# Designing a minibinder against a plant UBX domain-containing protein

The target, a UBX domain-containing protein from Mesangiospermae: MQKASVLIRFPTGERKERRFNSSTTITSLYDYVDSLDCLKAEKYSLVSNFPRVTYGPEKHSQTLEEAGLHPQASLFIEIEQ

The starting design, a 75-residue minibinder: SSEEESYPVEVTVEFEDGRVAVFEADDYYEDDREEPVRMALARYARERGRRADIRVDGDDYYYRGIRVRSVIIRR

Modelled complex:
Amino acid sequence: MQKASVLIRFPTGERKERRFNSSTTITSLYDYVDSLDCLKAEKYSLVSNFPRVTYGPEKHSQTLEEAGLHPQASLFIEIEQ
Amino acid sequence: SSEEESYPVEVTVEFEDGRVAVFEADDYYEDDREEPVRMALARYARERGRRADIRVDGDDYYYRGIRVRSVIIRR
């Protein structure tokens, strides 16, 4: 089973890393972030850099493999207005 | 060991008001029973356009003030 190690940078400066199956979807990343209950009532997006990709709702069904987020990825949280 | 492989897990959450949420995850650590429950509640909330607002008090989970009556985690 291929794994993806995803590092997520929070607006507070905190970093959290979790392993996921590469076959899981972007939805799982949002489930994980939401499960931490640390963003209060903020809307947000997960974003990668170089190239910059915003993982909006239209991308939530992509697997981490399809999105190029394996075997390792760094994402950050961008708070929406 | 179990931590070398990830397994599909199914989490069923029953709220005290009778509602049921089912969550499927591809990765679950055997020693961490809280994370899959939190992820299930988070998905339930997002599907309804709401913030999860999860509180844990001992062995009890509260979702937006509603007590979780039971949790079943199935591999």

The site includes a target helix carrying Tyr30, Asp31, Tyr32, Asp34 and Ser35, followed by a loop with Asp37. Beside it lie target strands bearing Lys3 and Arg18 to Asn21. The binder lays its first helix against the target helix and reaches the strands mainly through loops. Below, residues belong to the binder unless assigned to the target.

All structures and outcomes here are computed, not measured, and real binding may differ.

## 1. Positions 29, 35 and 46

Changing Tyr29 to Phe, Glu35 to Lys and Arg46 to Gln gives a large predicted loss, with no reliable binding pose. In the starting design, Tyr29 only grazes the target, but Glu35 forms a salt bridge with target Arg18, and Arg46 pairs with target Asp31 and Asp34. Lysine would face a like charge and glutamine is neutral, so lost charge pairing is a likely cause.

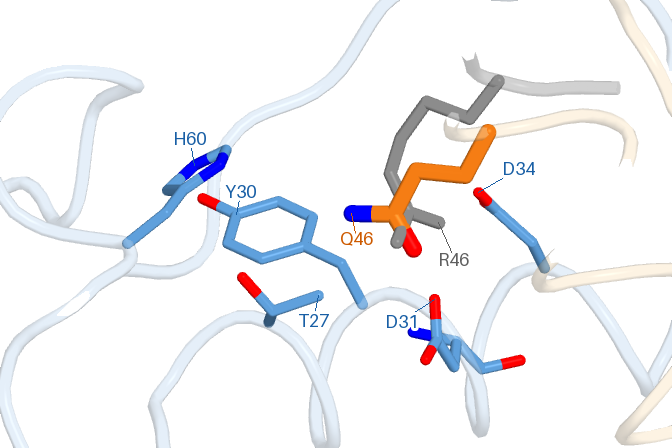
Arg46 to Gln overlaid on the earlier pose near target Tyr30, Asp31 and Asp34, with the old side chain gray, the new one orange and target residues blue. In every panel, a dashed line is a polar contact in that particular model; the text follows the consensus of the predictions, so the two can differ.

## 2. Positions 26, 27 and 54

With Asp26 to Tyr, Asp27 to Tyr and Ile54 to His, predicted affinity falls steeply. The aspartates had made backbone hydrogen bonds to target Asn21 and Arg18, respectively, while Ile54 made little contact. The variant cannot be placed with confidence, perhaps because adjacent aromatic rings disturb the loop.

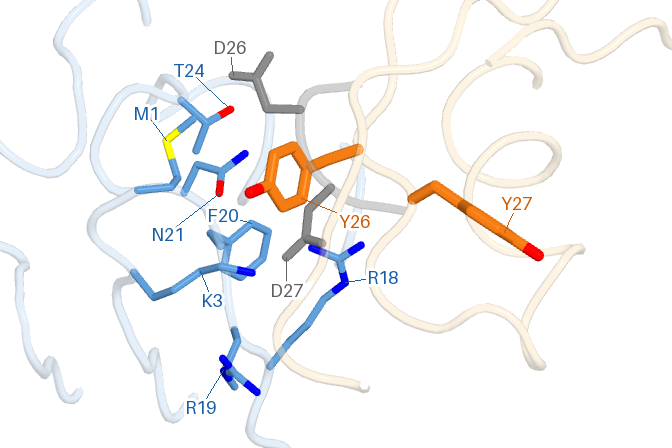
Asp26 to Tyr and Asp27 to Tyr, overlaid on the earlier pose beside target Arg18 to Asn21.

## 3. Positions 26, 38 and 39

Asp26 to Tyr, Arg38 to Ala and Met39 to Phe make a much poorer predicted binder, again without a dependable pose. Alanine cannot reproduce the hydrogen bond from Arg38 to the backbone of target Ser35. A rigid ring may also fit less well than flexible Met39 against target Asp31, Tyr32 and Ser35. The starting design remains the current lead.

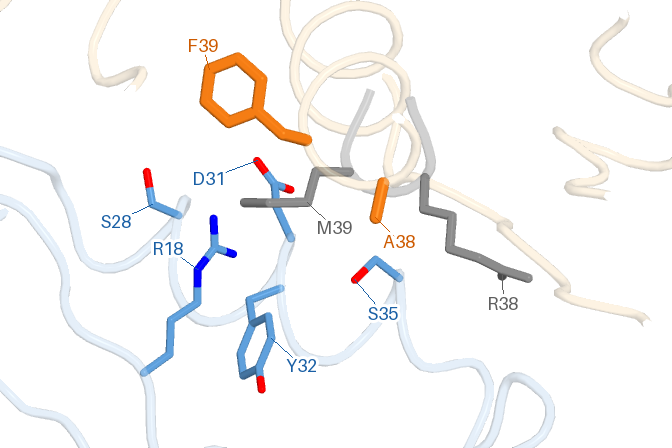
Met39 to Phe and Arg38 to Ala, with target Asp31, Tyr32 and Ser35.

## 4. Positions 5, 51 and 53

Glu5 to Gln, Arg51 to Ala and Asp53 to Gly give a large predicted gain, and this design becomes the current lead. Asp53 had sat close to target Asp37, so glycine plausibly relieves repulsion between like charges. Ala51 gives up a salt bridge to that same aspartate and rests against target Ala41. Elsewhere, Tyr29 now lies against target Arg18 and hydrogen-bonds to the backbone of target Arg19. Position 5 makes no lasting contact in either form, but no substitution can take the credit alone.

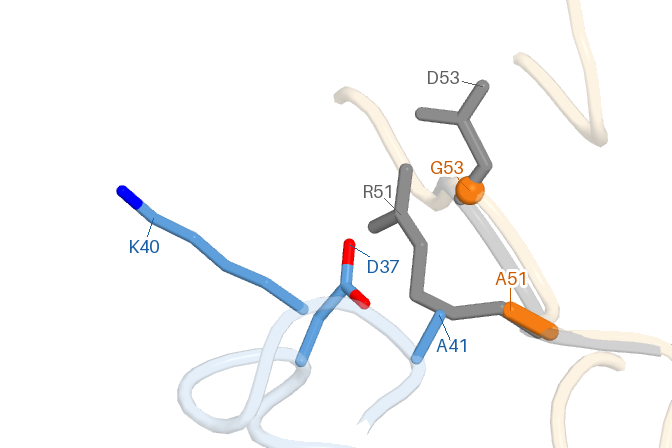
Arg51 to Ala and Asp53 to Gly, near target Asp37, Lys40 and Ala41.

## 5. Positions 10, 23 and 51

Predicted affinity rises with Glu10 to Thr, Phe23 to Tyr and Ala51 to Arg, and all are carried forward in the current lead. Tyr23 keeps the ring's contact with target Asp31 and adds a hydrogen bond, which its hydroxyl is well suited to donate.

The restored Arg51 takes a new role, hydrogen-bonding to the backbone of target Leu39 and Lys40 and lying along target Lys40 and Glu42. The same side chain can thus find different partners when its surroundings change. Either of these positions could explain the gain, while position 10 has no consistent contact before or after.

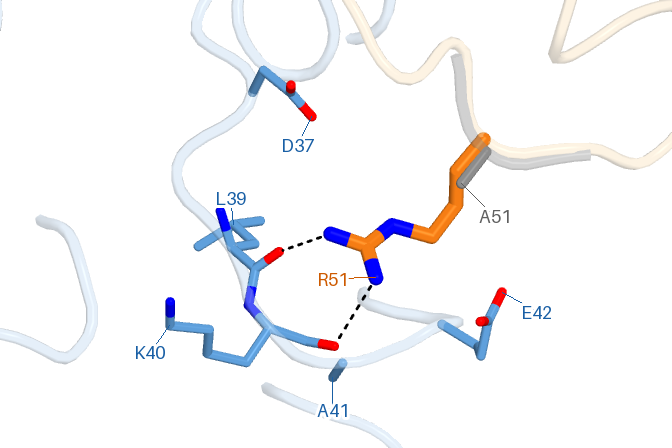
Ala51 to Arg beside target Asp37 and Leu39 to Glu42.

## 6. Positions 2, 29 and 39

Ser2 to Asn, Tyr29 to Glu and Met39 to His bring a large predicted loss and leave the pose uncertain. Ser2 had no regular partner. Glutamate might seem a match for target Arg18 and Arg19, but it lacks the broad ring that lay against them. Histidine, meanwhile, puts a polar ring where methionine fitted against the target helix.

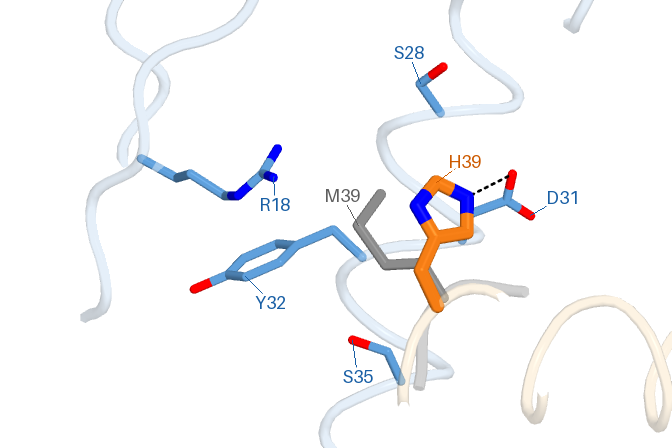
Met39 to His, with target Asp31, Tyr32 and Ser35.

## 7. Positions 3, 38 and 39

The design with Glu3 to Asp, Arg38 to Ile and Met39 to Phe is a far poorer predicted binder. Ile38 still touches target Ser35 but loses the hydrogen bond, and position 3 loses its faint contact with target Arg19. Phe39 keeps methionine's partners and also reaches target Arg18, yet Tyr23 separates from target Asp31. New contacts apparently do not compensate for those given up.

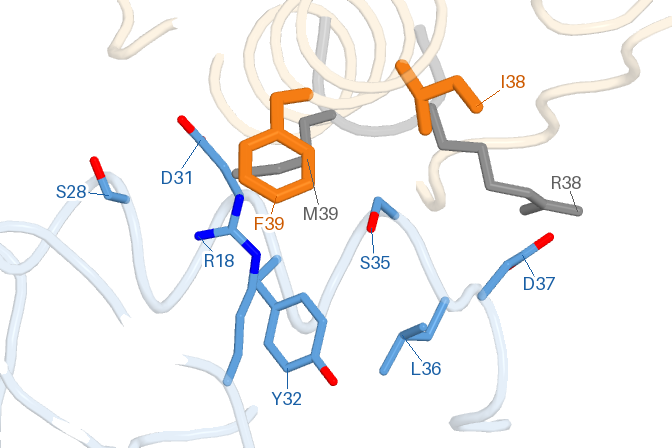
Met39 to Phe and Arg38 to Ile, near target Arg18, Asp31, Tyr32 and Ser35.

## 8. Positions 26, 27 and 42

Asp26 to Thr, Asp27 to Tyr and Ala42 to Phe sharply lower predicted affinity, and no trustworthy pose emerges. In the current lead, Asp26 hydrogen-bonds to target Thr24, while Asp27 pairs with target Lys3 and nestles against target Phe20 and Asn21. Tyrosine removes that charge pairing. Ala42 sits against target Asp34 and Ser35, probably with little room for a ring.

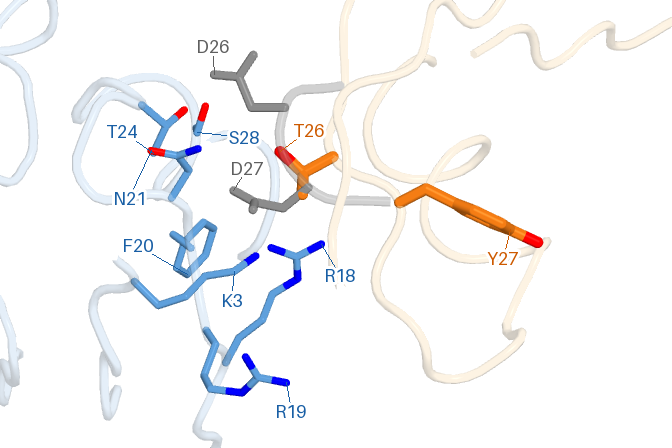
Asp27 to Tyr and Asp26 to Thr, overlaid on the earlier pose near target Lys3, Phe20, Asn21 and Thr24.

## 9. Positions 4, 26 and 27

A large predicted loss follows Glu4 to Asn, Asp26 to Asn and Asp27 to Ala. Position 4 loses its backbone hydrogen bond to target Arg19, Asn26 only brushes target Phe20, and Ala27 loses all steady contact. Tyr23 also leaves target Asp31. Since these replacements add little or no bulk, the loop probably needs the aspartates' chemistry as well as their size.

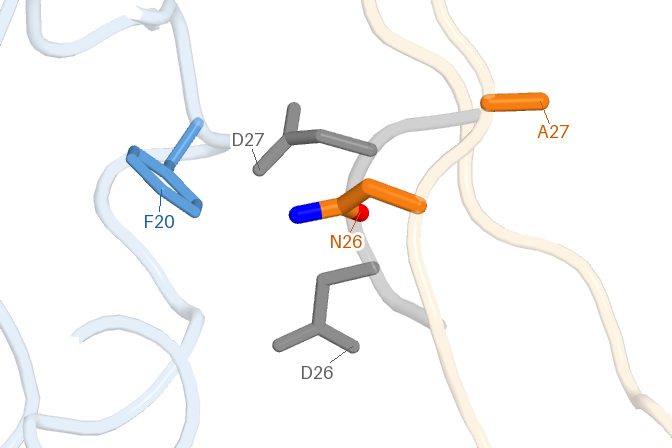
Asp27 to Ala and Asp26 to Asn near target Phe20, with the old binder overlaid on the new pose.

## 10. Positions 4, 39 and 46

Glu4 to Asn, Met39 to Ile and Arg46 to Lys yield a poorer predicted binder. Asn4 hydrogen-bonds to target Arg19, but the shorter, branched Ile39 retains only target Ser35. Lys46 pairs with target Asp34 while losing target Asp31 and Tyr30, suggesting that arginine's broad charged group spans them better. With Tyr23 also disengaged, target Asp31 loses much of its support.

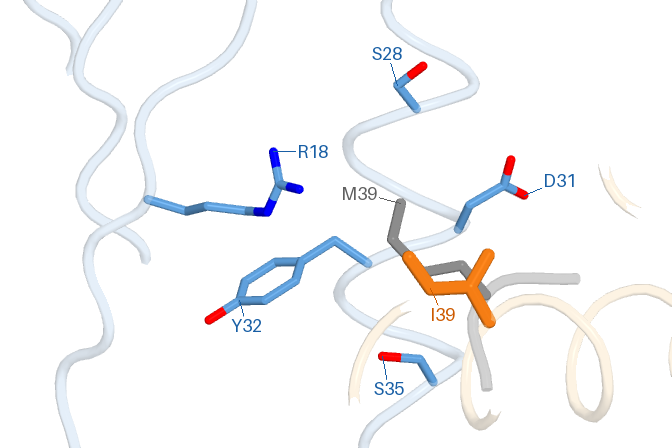
Met39 to Ile, with target Asp31, Tyr32 and Ser35.

## 11. Positions 4, 23 and 29

Predicted affinity falls markedly with Glu4 to Tyr, Tyr23 to Gln and Tyr29 to His. Tyr4 gives up the backbone bond to target Arg19, Gln23 does not hold target Asp31, and His29 merely skims target Arg19. Asp27 also loses its salt bridge to target Lys3. Hydrogen-bonding ability alone seems unable to replace the reach and surface of the original tyrosines.

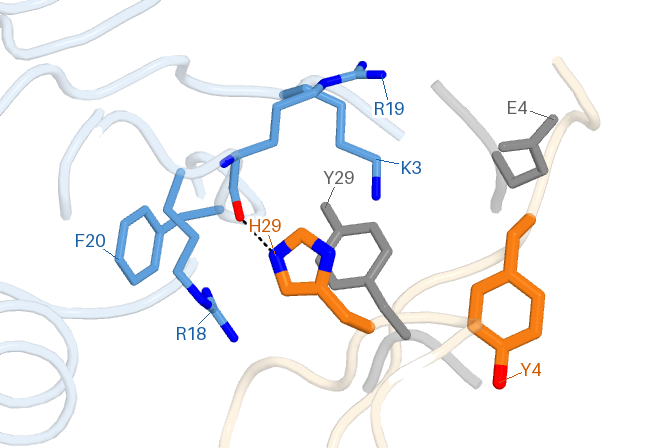
Tyr29 to His and Glu4 to Tyr, beside target Lys3, Arg18 and Arg19.

## 12. Positions 27, 35 and 53

Asp27 to Tyr, Glu35 to Tyr and Gly53 to Glu produce a large predicted loss. Tyr27 keeps none of the aspartate's contacts. Tyr35 still meets target Arg18, but a hydrogen bond replaces the salt bridge. Glu53 returns an acid to the vicinity of target Asp37, although their contact is too slight to establish repulsion.

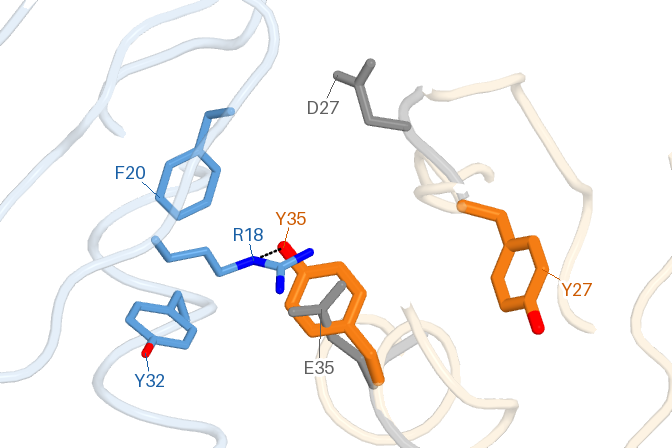
Asp27 to Tyr and Glu35 to Tyr near target Arg18, Phe20 and Tyr32, with the old binder overlaid on the new pose.

## 13. Positions 38, 43 and 53

Arg38 to Lys, Arg43 to Leu and Gly53 to Asn make a much poorer predicted binder. Lys38 keeps the charge but not the hydrogen bond to target Ser35. Leu43 loses contact with target Thr27 and the salt bridge to target Asp31, a likely cost on this acidic surface. Asn53, like glycine, hardly engages target Asp37.

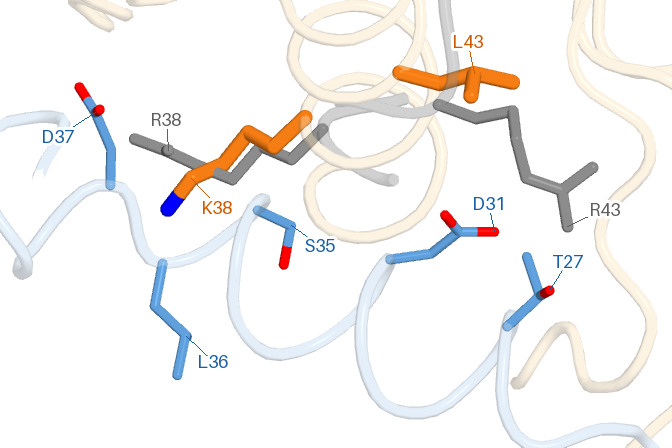
Arg38 to Lys and Arg43 to Leu, with target Thr27, Asp31 and Ser35.

## 14. Positions 43, 51 and 53

With Arg43 to Glu, Arg51 to Val and Gly53 to Ser, the predicted loss is large and the pose unresolved. Glu43 would confront target Asp31 with a like charge. Val51 cannot make arginine's side-chain hydrogen bonds, but an earlier lead tolerated alanine there, so the charge reversal is the stronger suspect.

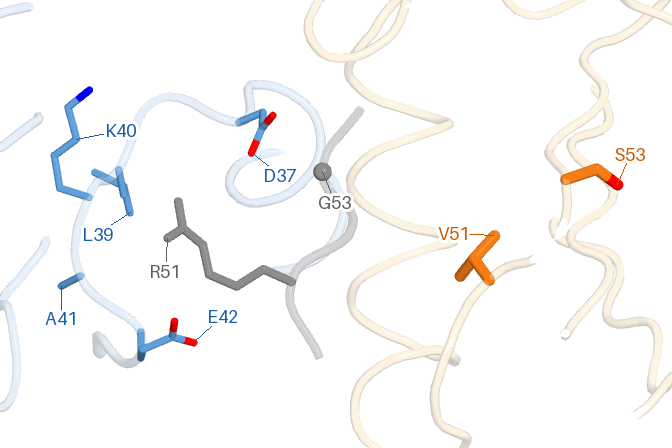
Arg51 to Val and Gly53 to Ser, overlaid on the earlier pose near target Asp37 and Leu39 to Glu42.

## 15. Positions 27, 38 and 42

Asp27 to Asn, Arg38 to Glu and Ala42 to Leu cause a steep fall in predicted affinity, with no convincing pose. Asn27 lacks the charge to pair with target Lys3, Glu38 brings an acid toward an already acidic region, and Leu42 may crowd target Asp34 and Ser35.

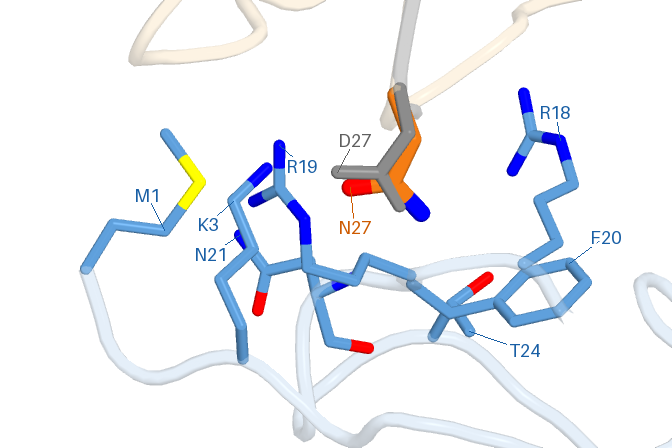
Asp27 to Asn, overlaid on the earlier pose near target Lys3 and Arg18 to Asn21.

## 16. Positions 29, 39 and 54

Tyr29 to Gly, Met39 to Gln and Ile54 to Val give a far poorer predicted binder whose placement is uncertain. Glycine removes the ring that covered target Arg18 and Arg19, and glutamine makes the contact with the target helix more polar. Ile54 bonds to target Asp37 through its backbone, which valine could in principle preserve.

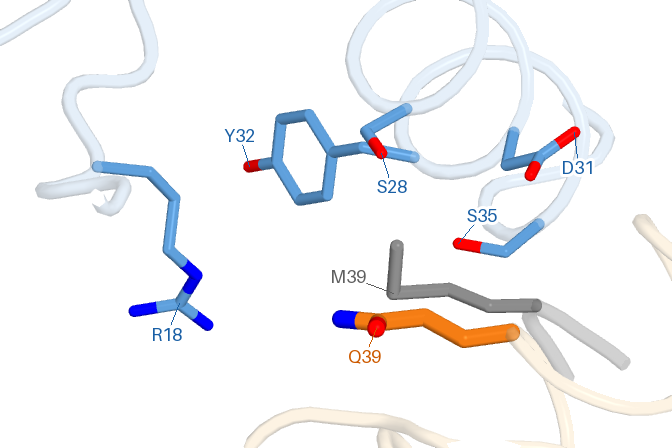
Met39 to Gln, with target Asp31, Tyr32 and Ser35.

## 17. Positions 35, 39 and 51

Glu35 to Asp, Met39 to His and Arg51 to Ile result in a large predicted loss, without a credible pose. The shorter Asp35 may fall short of target Arg18, His39 lacks methionine's flexibility, and Ile51 has no polar group for the backbone of target Leu39 and Lys40. Their separate effects cannot be distinguished.

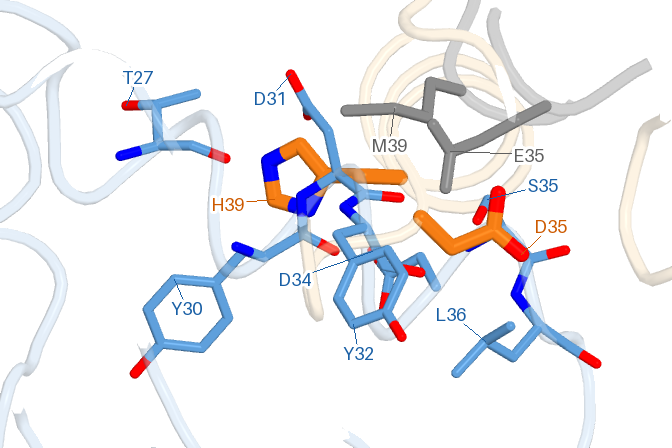
Met39 to His and Glu35 to Asp, overlaid on the earlier pose near target Asp31, Tyr32 and Ser35.

## The final design and what the target favors

Design 5 is the best overall: SSEEQSYPVTVTVEFEDGRVAVYEADDYYEDDREEPVRMALARYARERGRRAGIRVDGDDYYYRGIRVRSVIIRR

It is a far better predicted binder than the start, and its interface is modelled with confidence. It carries Glu5 to Gln, Glu10 to Thr, Phe23 to Tyr and Asp53 to Gly.

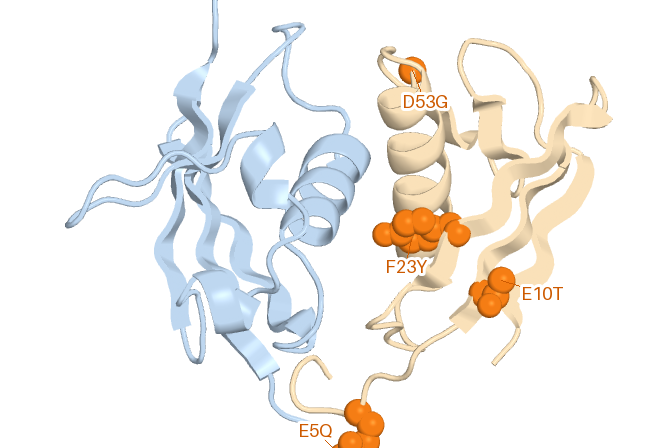
The final complex, with the target pale blue, the binder pale orange and side chains that differ from the start as orange spheres.

Because substitutions came in groups, each preference is an inference. Along the target helix, the predictions favor Arg43 and Arg46 opposite its aspartates, Tyr23 hydrogen-bonding to target Asp31, and Arg38 reaching the backbone of target Ser35. Among these polar contacts, they favor flexible, nonpolar Met39 and small Ala42.

The target's basic strands call for acids, with Asp27 facing target Lys3 and Glu35 facing target Arg18. Tyr29 supplies an aromatic surface against the target's arginines, and Asp26 hydrogen-bonds to target Thr24. At the target loop, the predictions favor glycine at position 53 together with Arg51 reaching the backbone.

The changes to avoid are those that place an acid beside the target's aspartates, neutralize or reverse the charge pairs, add bulk at positions 26, 27 or 42, or put a ring, branch or polar group at position 39.